Designing a nanobody against a bacterial DNA polymerase

An isoleucine projects from a helix of the target and is ringed by aromatic side chains of the starting nanobody. The target is a DNA-directed DNA polymerase from an Actinomycetota bacterium, or possibly one domain of it. Nothing here is measured in the laboratory: structures and binding effects alike are computed predictions.

Target sequence: MEDRFKSRRRRVLFDQFDRICLDLTGFYRDVLAVQVGSDAELINSELRPQIEKLAAIGTVTDTIGRIDAIKQARDQLYANVTPLLVFESLFVGLRDARLLVAG

Starting nanobody: QVQLVESGGGLVQAGGSLRLSCAASGYTLGNSFLGWFRQAPGKEREGVAAMQDDLGIILYADSVKGRFTISRDKGKNTVYLQMDSLKPEDTATYYCAAWVRYSSGSASFQWGQGTQVTVSS

In silico complex, binder last:
């Protein structure tokens, strides 16, 4: 069992990063919805102008790659990978999603 | 090698139904991001339906909402598109797609070869 201090710190970081992952998933799900013409009901309806702008810049493939990167990060958090390492890997993945897509 | 093979296309009268299947080999789809796309002659490929079970994502293009249903069978490693109340405007080549993550860490969309759906009036 981990030291009580280390366990508490890791849990606080876990909760923060998990919440960020959930929020980002909802946001990019809305971007995908615009891109496929399924945008009657957005999760983040108050952000529609920003979502539509981002949808026009990227492709469906880019958006799905970003959603997948967030899913990988969340899986790592649940597998007890150190949250800071997970966040750094996610940031790189979100920046470089287009470089990882082969077609 | 990952392969996606669509089946179930054909000629159908308006108002009819078809069920498309997409069987994967060389990769266990699991909870991959899955989608159906279509392309009519002279038009760009467009999204029809998409799903990702773990994230609770199910999306349909507004033009097919209420008529088409995406689903999957994990045991058969297969994704489906049930198409009801078909219209001539649904005439297109239908492609299934899956987001595949390789052991190398790279990932890409894999596409099927397509199956033709023709809806006569």
């Amino acid at each position: 069992m981990e030291d009580r201090f280390k366990s508490r710190r890791r849990r606080v970081l876990f909760d923060q990063f998990d919440r960020i992952c959930l929020d980002l998933t909802g946001f990019y799900r809305d971007v995908l919805a615009v891109q496929v013409g399924s945008d009657a009901e957005l999760i983040n309806s108050e952000l529609r102008p920003q979502i539509e702008k981002l949808a026009a810049i990227g492709t469906v493939t880019d958006t799905i790659g970003r959603i997948d990167a967030i899913k990988q990060a969340r899986d790592q958090l649940y597998a007890n990978v150190t949250p800071l390492l997970v966040f750094e890997s996610l940031f790189v993945g979100l920046r470089d999603a287009r470089l990882l897509v082969a077609g | 090698q990952v392969q996606l093979v669509e089946s179930g296309g054909g000629l159908v009268q308006a108002g009819g139904s078809l069920r498309l299947s997409c069987a994967a080999s060389g990769y266990t789809l699991g909870n991959s991001f899955l989608g159906w796309f279509r392309q009519a002659p002279g038009k760009e490929r467009e999204g029809v339906a998409a799903m990702q079970d773990d994230l609770g994502i199910i999306l349909y293009a507004d033009s097919v909402k209420g008529r088409f249903t995406i689903s999957r069978d994990k045991g058969k490693n297969t994704v489906y598109l049930q198409m009801d109340s078909l219209k001539p405007e649904d005439t297109a080549t239908y492609y299934c797609a899956a987001w595949v993550r390789y052991s190398s860490g790279s990932a890409s969309f894999q596409w099927g070869q397509g199956t033709q759906v023709t809806v006569s009036s």

Numbering runs sequentially along each chain and follows no antibody scheme. The isoleucine is target Ile64, part of a nonpolar patch with Leu32 and Ile67, in a site that also offers the charged Arg29, Asp68 and Lys71. Each trial mutates the nanobody, starting from the best design so far and being judged against it. A mutation is carried forward only where stated.

Problem: Binder Asp54, in CDR2, lies against target Lys71 and forms a salt bridge with it. What does D54Y do?

Solution: Predicted binding is far weaker. The variant cannot be placed reliably on the target, so its contacts are unknown, but a neutral tyrosine presumably cannot make up for the charge pair.

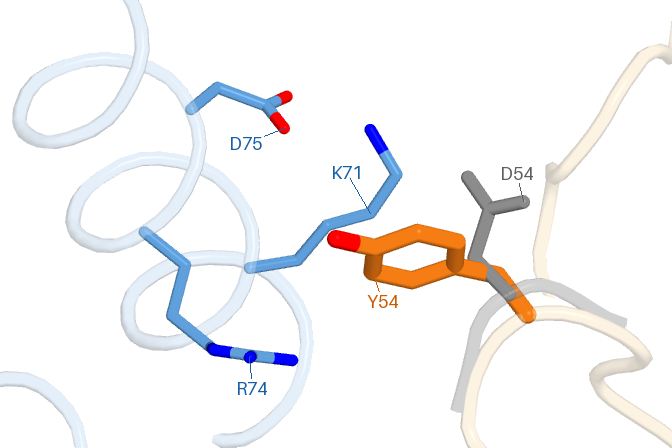
D54Y near target Lys71, Arg74 and Asp75, with the old side chain gray, the new one orange and target residues blue. Each close-up shows one of several predicted models, with close polar atoms joined by dashes; the text follows the consensus of the predictions, so the two can differ.

Problem: Binder Ile57, also in CDR2, rests on target Arg29. How does I57V fare?

Solution: Predicted affinity is far lower, and no dependable binding arrangement emerges. Valine is only one carbon smaller, which suggests that isoleucine's reach along the arginine side chain matters.

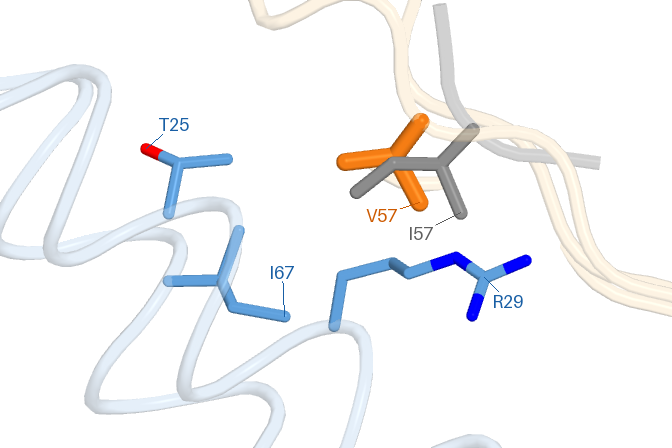
I57V with target Thr25, Arg29 and Ile67.

Problem: In CDR3, binder Trp99 touches target Ile64, Gly65, Asp68 and Val101, and hydrogen bonds to Asp68. What follows from W99Y?

Solution: The variant is expected to be a stronger binder, and W99Y is kept. Tyr99 still covers target Ile64, Gly65 and Asp68, without the hydrogen bond or the Val101 contact, while binder Leu55 now reaches target Lys71. A smaller ring may sit more comfortably against the helix.

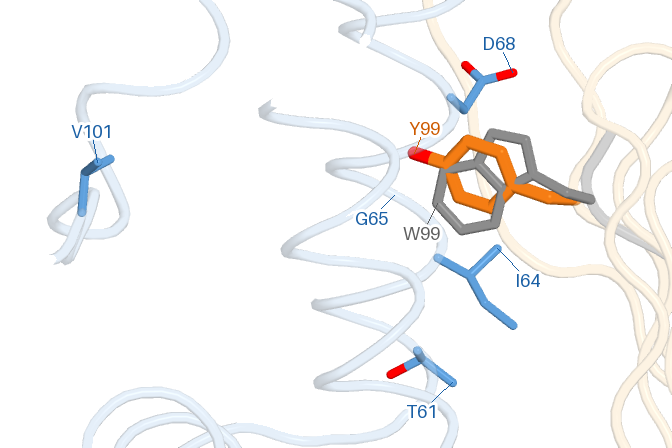
W99Y with target Ile64, Gly65, Asp68 and Val101.

Problem: With Tyr99 in place, binder Asp54 still pairs with target Lys71. What does D54Y do here?

Solution: Predicted binding is again far weaker. Tyrosine touches the lysine but forms no salt bridge, which is probably the main cost. Binder Gln52 also leaves that lysine, while binder Ile57 gains target Ile67.

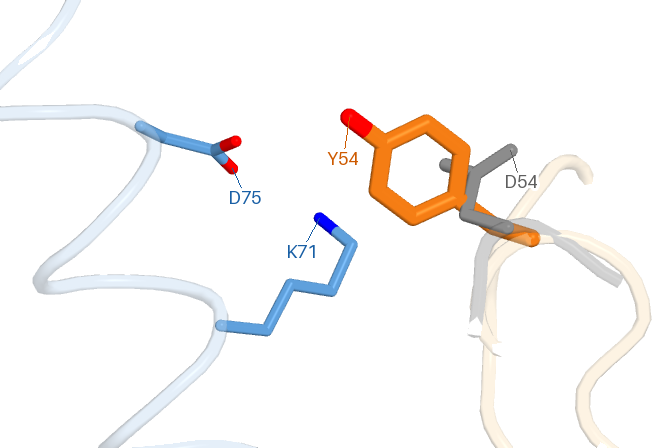
D54Y beside target Lys71 and Asp75.

Problem: What if D54I replaces the same partner of target Lys71 with a branched, nonpolar side chain?

Solution: Predicted affinity is much lower. Ile54 touches the lysine, but the nanobody shifts, parting binder Gln52 from target Lys71 and binder Leu55 from target Thr25. As with tyrosine, packing seems a poor substitute for negative charge.

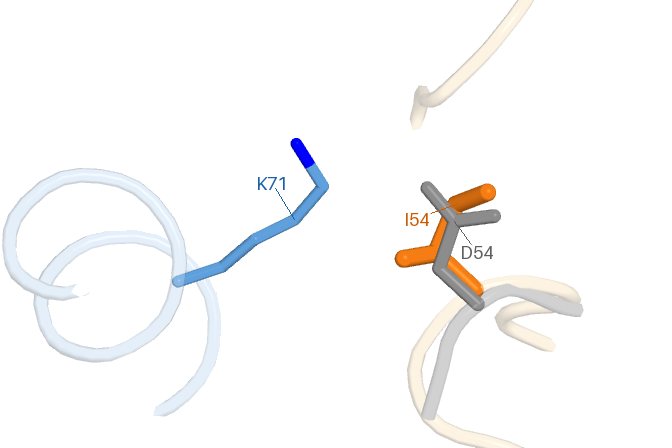
D54I beside target Lys71.

Problem: Binder Tyr99 lies over target Ile64, Gly65 and Asp68. What happens when Y99F removes its hydroxyl?

Solution: This design is expected to be a weaker binder. Phenylalanine meets the same residues, and binder Ile57 gains target Ile67, so the contacts do not explain the drop.

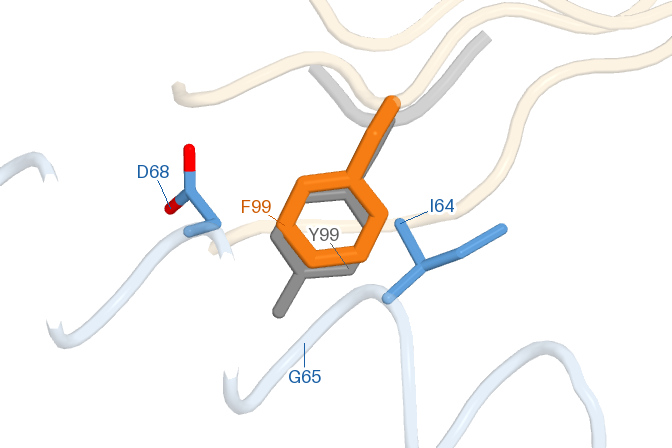
Y99F with target Ile64, Gly65 and Asp68.

Problem: Binder Phe109, in CDR3, sits against target Thr61 and Ile64. What is the effect of F109L?

Solution: Predicted affinity is higher, and F109L joins W99Y. Leucine keeps both contacts and binder Ile57 gains target Ile67, although target Asp39 loses its contact with binder Asp62 and its salt bridge with binder Lys65. Leucine may fit this helical surface more easily than a rigid ring.

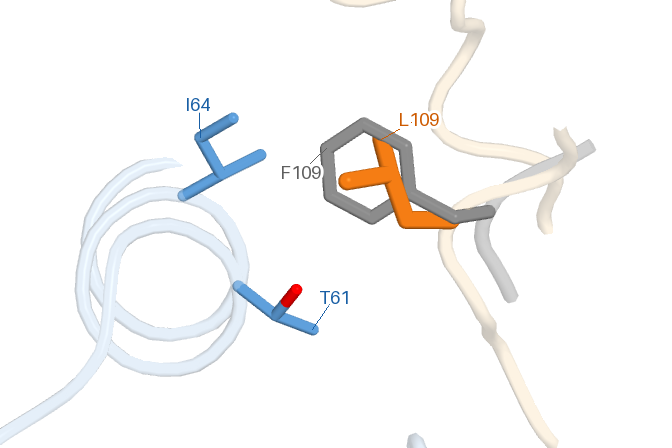
F109L with target Thr61 and Ile64.

Problem: Binder Leu55, in CDR2, touches target Thr25 and Lys71. How does L55Y compare?

Solution: Predicted binding is weaker. Tyrosine keeps those partners, adds target Arg74 and hydrogen bonds to the backbone of target Ile70, and the contacts with target Asp39 return. However, binder Asp54 loses its salt bridge, binder Gln52 leaves target Lys71, and binder Phe33 leaves target Ile67. The ring apparently gains at its neighbors' expense.

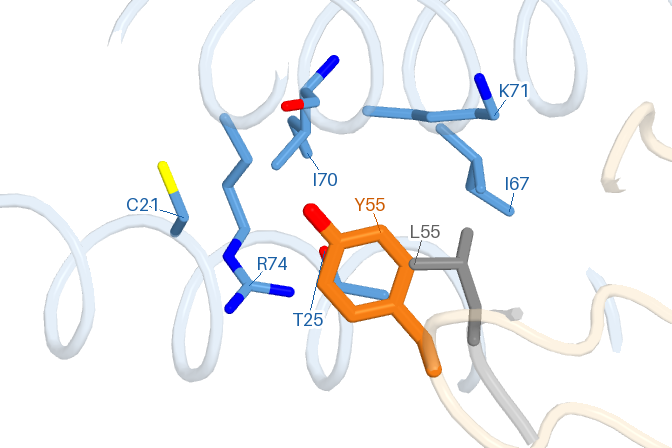
L55Y among target Thr25, Ile70, Lys71 and Arg74.

Problem: Binder Tyr99 still covers target Ile64, Gly65 and Asp68. What does Y99F do alongside F109L?

Solution: Predicted affinity is about the same, and tyrosine stays. The ring keeps its partners. Binder Asp62 regains target Asp39, while binder Asp54 and Leu109 lose packing against target Lys71 and Thr61, respectively. Any benefit from the hydroxyl seems to depend on the surrounding design.

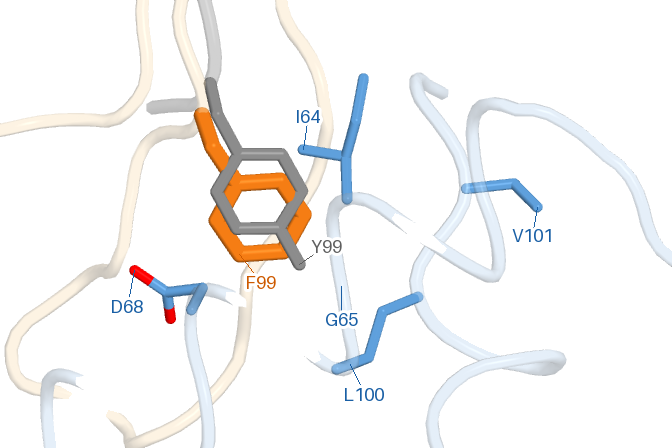
Y99F with target Ile64, Gly65, Asp68, Leu100 and Val101.

Problem: Binder Ala107, in CDR3, only grazes target Leu100. What comes of A107L?

Solution: The variant is expected to be a far weaker binder. It has no reliable modelled position, so contacts offer no explanation, though there may simply be too little room for leucine.

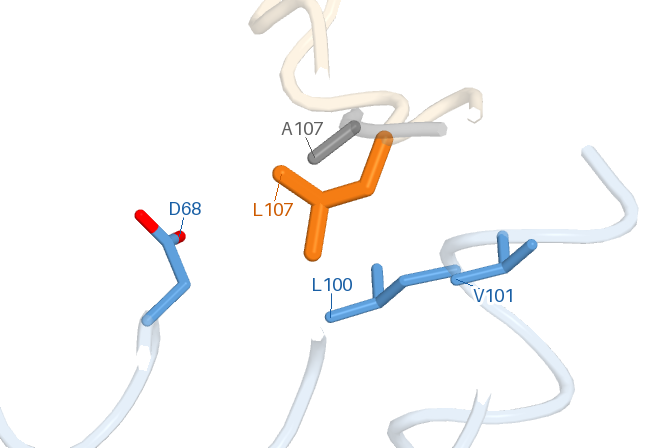
A107L in an overlay of the two designs, with target Asp68, Leu100 and Val101.

Problem: Binder Leu109 contacts target Thr61 and Ile64. What does L109T change?

Solution: Predicted affinity is lower. Threonine keeps target Thr61 but loses Ile64, while binder Asp62 and Lys65 reconnect with target Asp39. A shorter, more polar side chain probably covers the isoleucine less well.

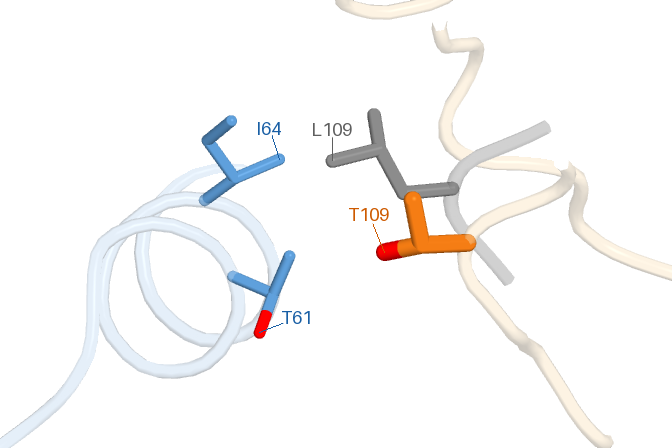
L109T with target Thr61 and Ile64.

Problem: Binder Leu59, in CDR2, rests against target Leu32 and Ala33. How does L59M fare?

Solution: Predicted binding is stronger, and L59M is carried forward. Methionine keeps both partners and extends to target Arg29, Val36 and Ser38. Binder Leu55 gains target Ile67, binder Ile57 gains target Thr25, and binder Asp54 trades packing against target Lys71 for a backbone hydrogen bond with target Arg74. The longer, flexible chain likely fills the surface near the helix end and helps CDR2 settle.

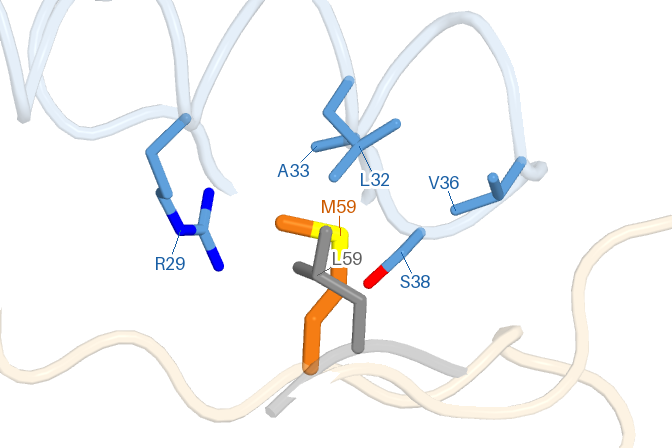
L59M among target Arg29, Leu32, Ala33, Val36 and Ser38.

Problem: In the best design so far, binder Leu109 leans on target Ile64 alone. What does L109T do now?

Solution: The result is expected to be a weaker binder. Threonine merely brushes target Thr61, again pointing to lost cover of Ile64. Binder Leu55 also loses target Ile67. Binder Asp54 returns to packing against target Lys71 and escapes the like charge of target Asp75, but gives up its hydrogen bond with target Arg74.

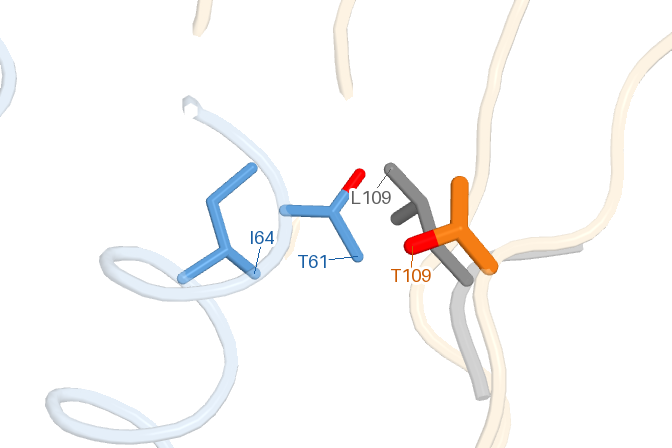
L109T beside target Thr61 and Ile64.

Problem: Binder Phe33, in CDR1, covers target Leu32, Ile64 and Ile67. What is the result of F33L?

Solution: Predicted affinity is far lower, with no trustworthy model of the complex. Leucine is nonpolar too, but is probably too small to span this patch.

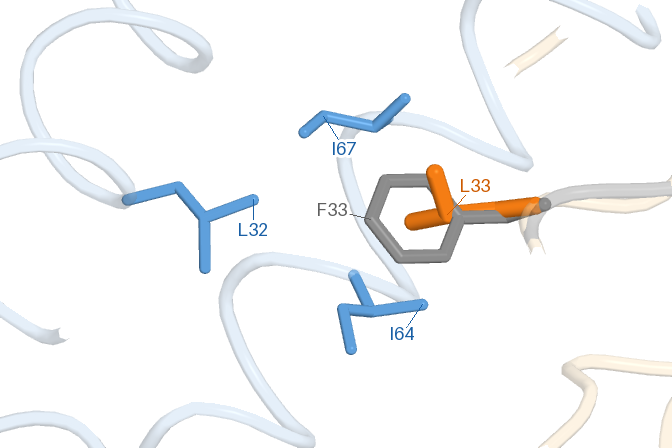
F33L in an overlay of the two designs, with target Leu32, Ile64 and Ile67.

Problem: Binder Leu55 now nestles among target Thr25, Ile67, Ile70 and Lys71. What about L55T?

Solution: Predicted binding is much weaker, and the nanobody's placement becomes uncertain. Threonine likely falls short of the target isoleucines and brings a hydroxyl into largely nonpolar surroundings.

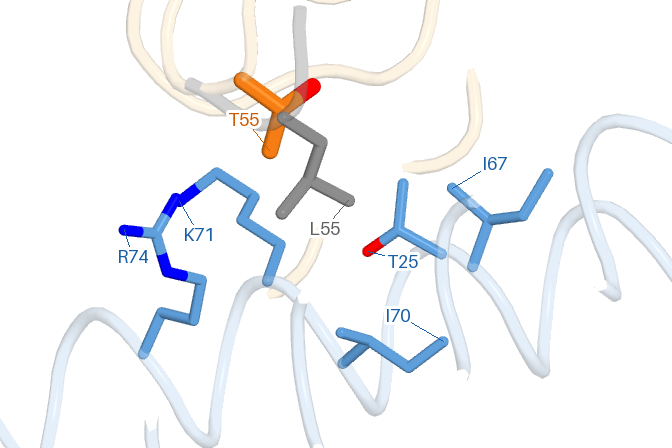
L55T in an overlay of the two designs, with target Thr25, Ile67, Ile70 and Lys71.

Problem: Binder Tyr99 meets target Ile64, Gly65 and the acidic Asp68. What happens with Y99K?

Solution: Predicted affinity is far lower, and no clear binding geometry is found. Lysine could in principle pair with the aspartate, but a flat ring over the glycine and isoleucine appears to matter more.

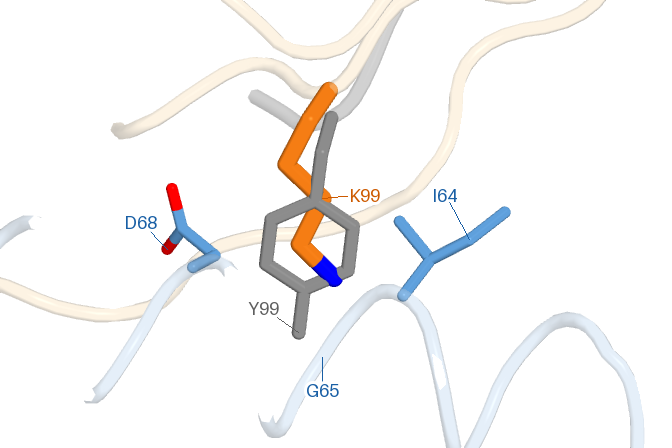
Y99K with target Ile64, Gly65 and Asp68.

Problem: Binder Phe33 spans target Leu32, Ile64 and Ile67. What does the larger ring of F33W do?

Solution: This variant is expected to be a far weaker binder. It is modelled in a different position, with Trp33 against target Leu13, Gln16, Phe17, Ile20 and Phe87 and hydrogen bonded to Gln16. Taken with F33L, this suggests that the original patch suits phenylalanine's particular size and shape.

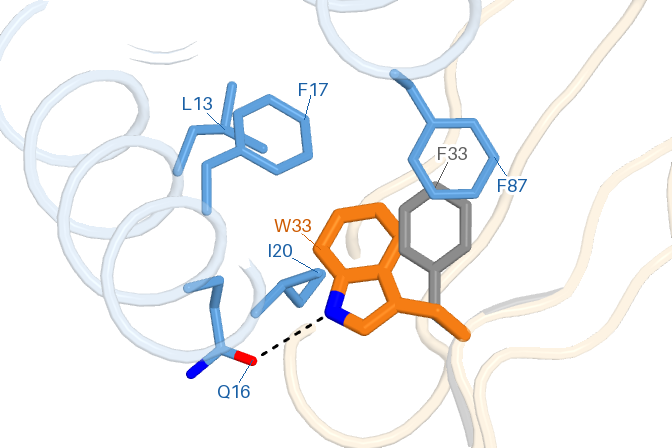
F33W in an overlay of the two designs, with target Leu13, Gln16, Phe17, Ile20 and Phe87.

The best design overall is L59M/W99Y/F109L. Its predicted binding is far stronger than that of the starting nanobody, and its interface is modelled with confidence.

Final sequence: QVQLVESGGGLVQAGGSLRLSCAASGYTLGNSFLGWFRQAPGKEREGVAAMQDDLGIIMYADSVKGRFTISRDKGKNTVYLQMDSLKPEDTATYYCAAYVRYSSGSASLQWGQGTQVTVSS

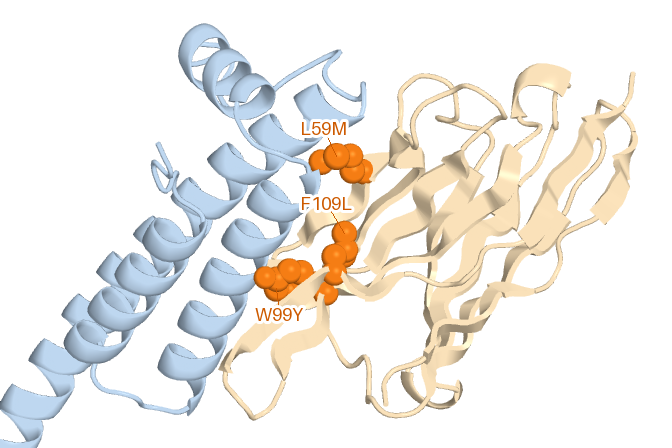
The final complex, with the target pale blue, the binder pale orange and the side chains changed by L59M/W99Y/F109L as orange spheres.

Against this target, the predictions favor closely fitted nonpolar side chains flanked by charge pairs. Around target Ile64, the binder does best with phenylalanine at 33, leucine at 109 and a single aromatic ring at 99, where tyrosine matches or beats phenylalanine. In CDR2, the preferences are aspartate at 54 to pair with target Lys71, leucine at 55 and isoleucine at 57 against target Thr25 and Ile67, and a flexible methionine at 59 reaching from target Arg29 to Ser38.

Other modelled contacts go untested: binder Phe37 on target Val60, binder Gln52 on target Lys71, the salt bridge from binder Arg101 to target Asp68, and backbone hydrogen bonds joining binder Tyr60 and Asp62 to target Ser38 and Gly37.

In the binder, the predictions argue against removing the charge at 54, shortening the aliphatic side chains at 55, 57 or 109, resizing the side chain at 33, adding bulk at 55 or 107, and placing lysine at 99.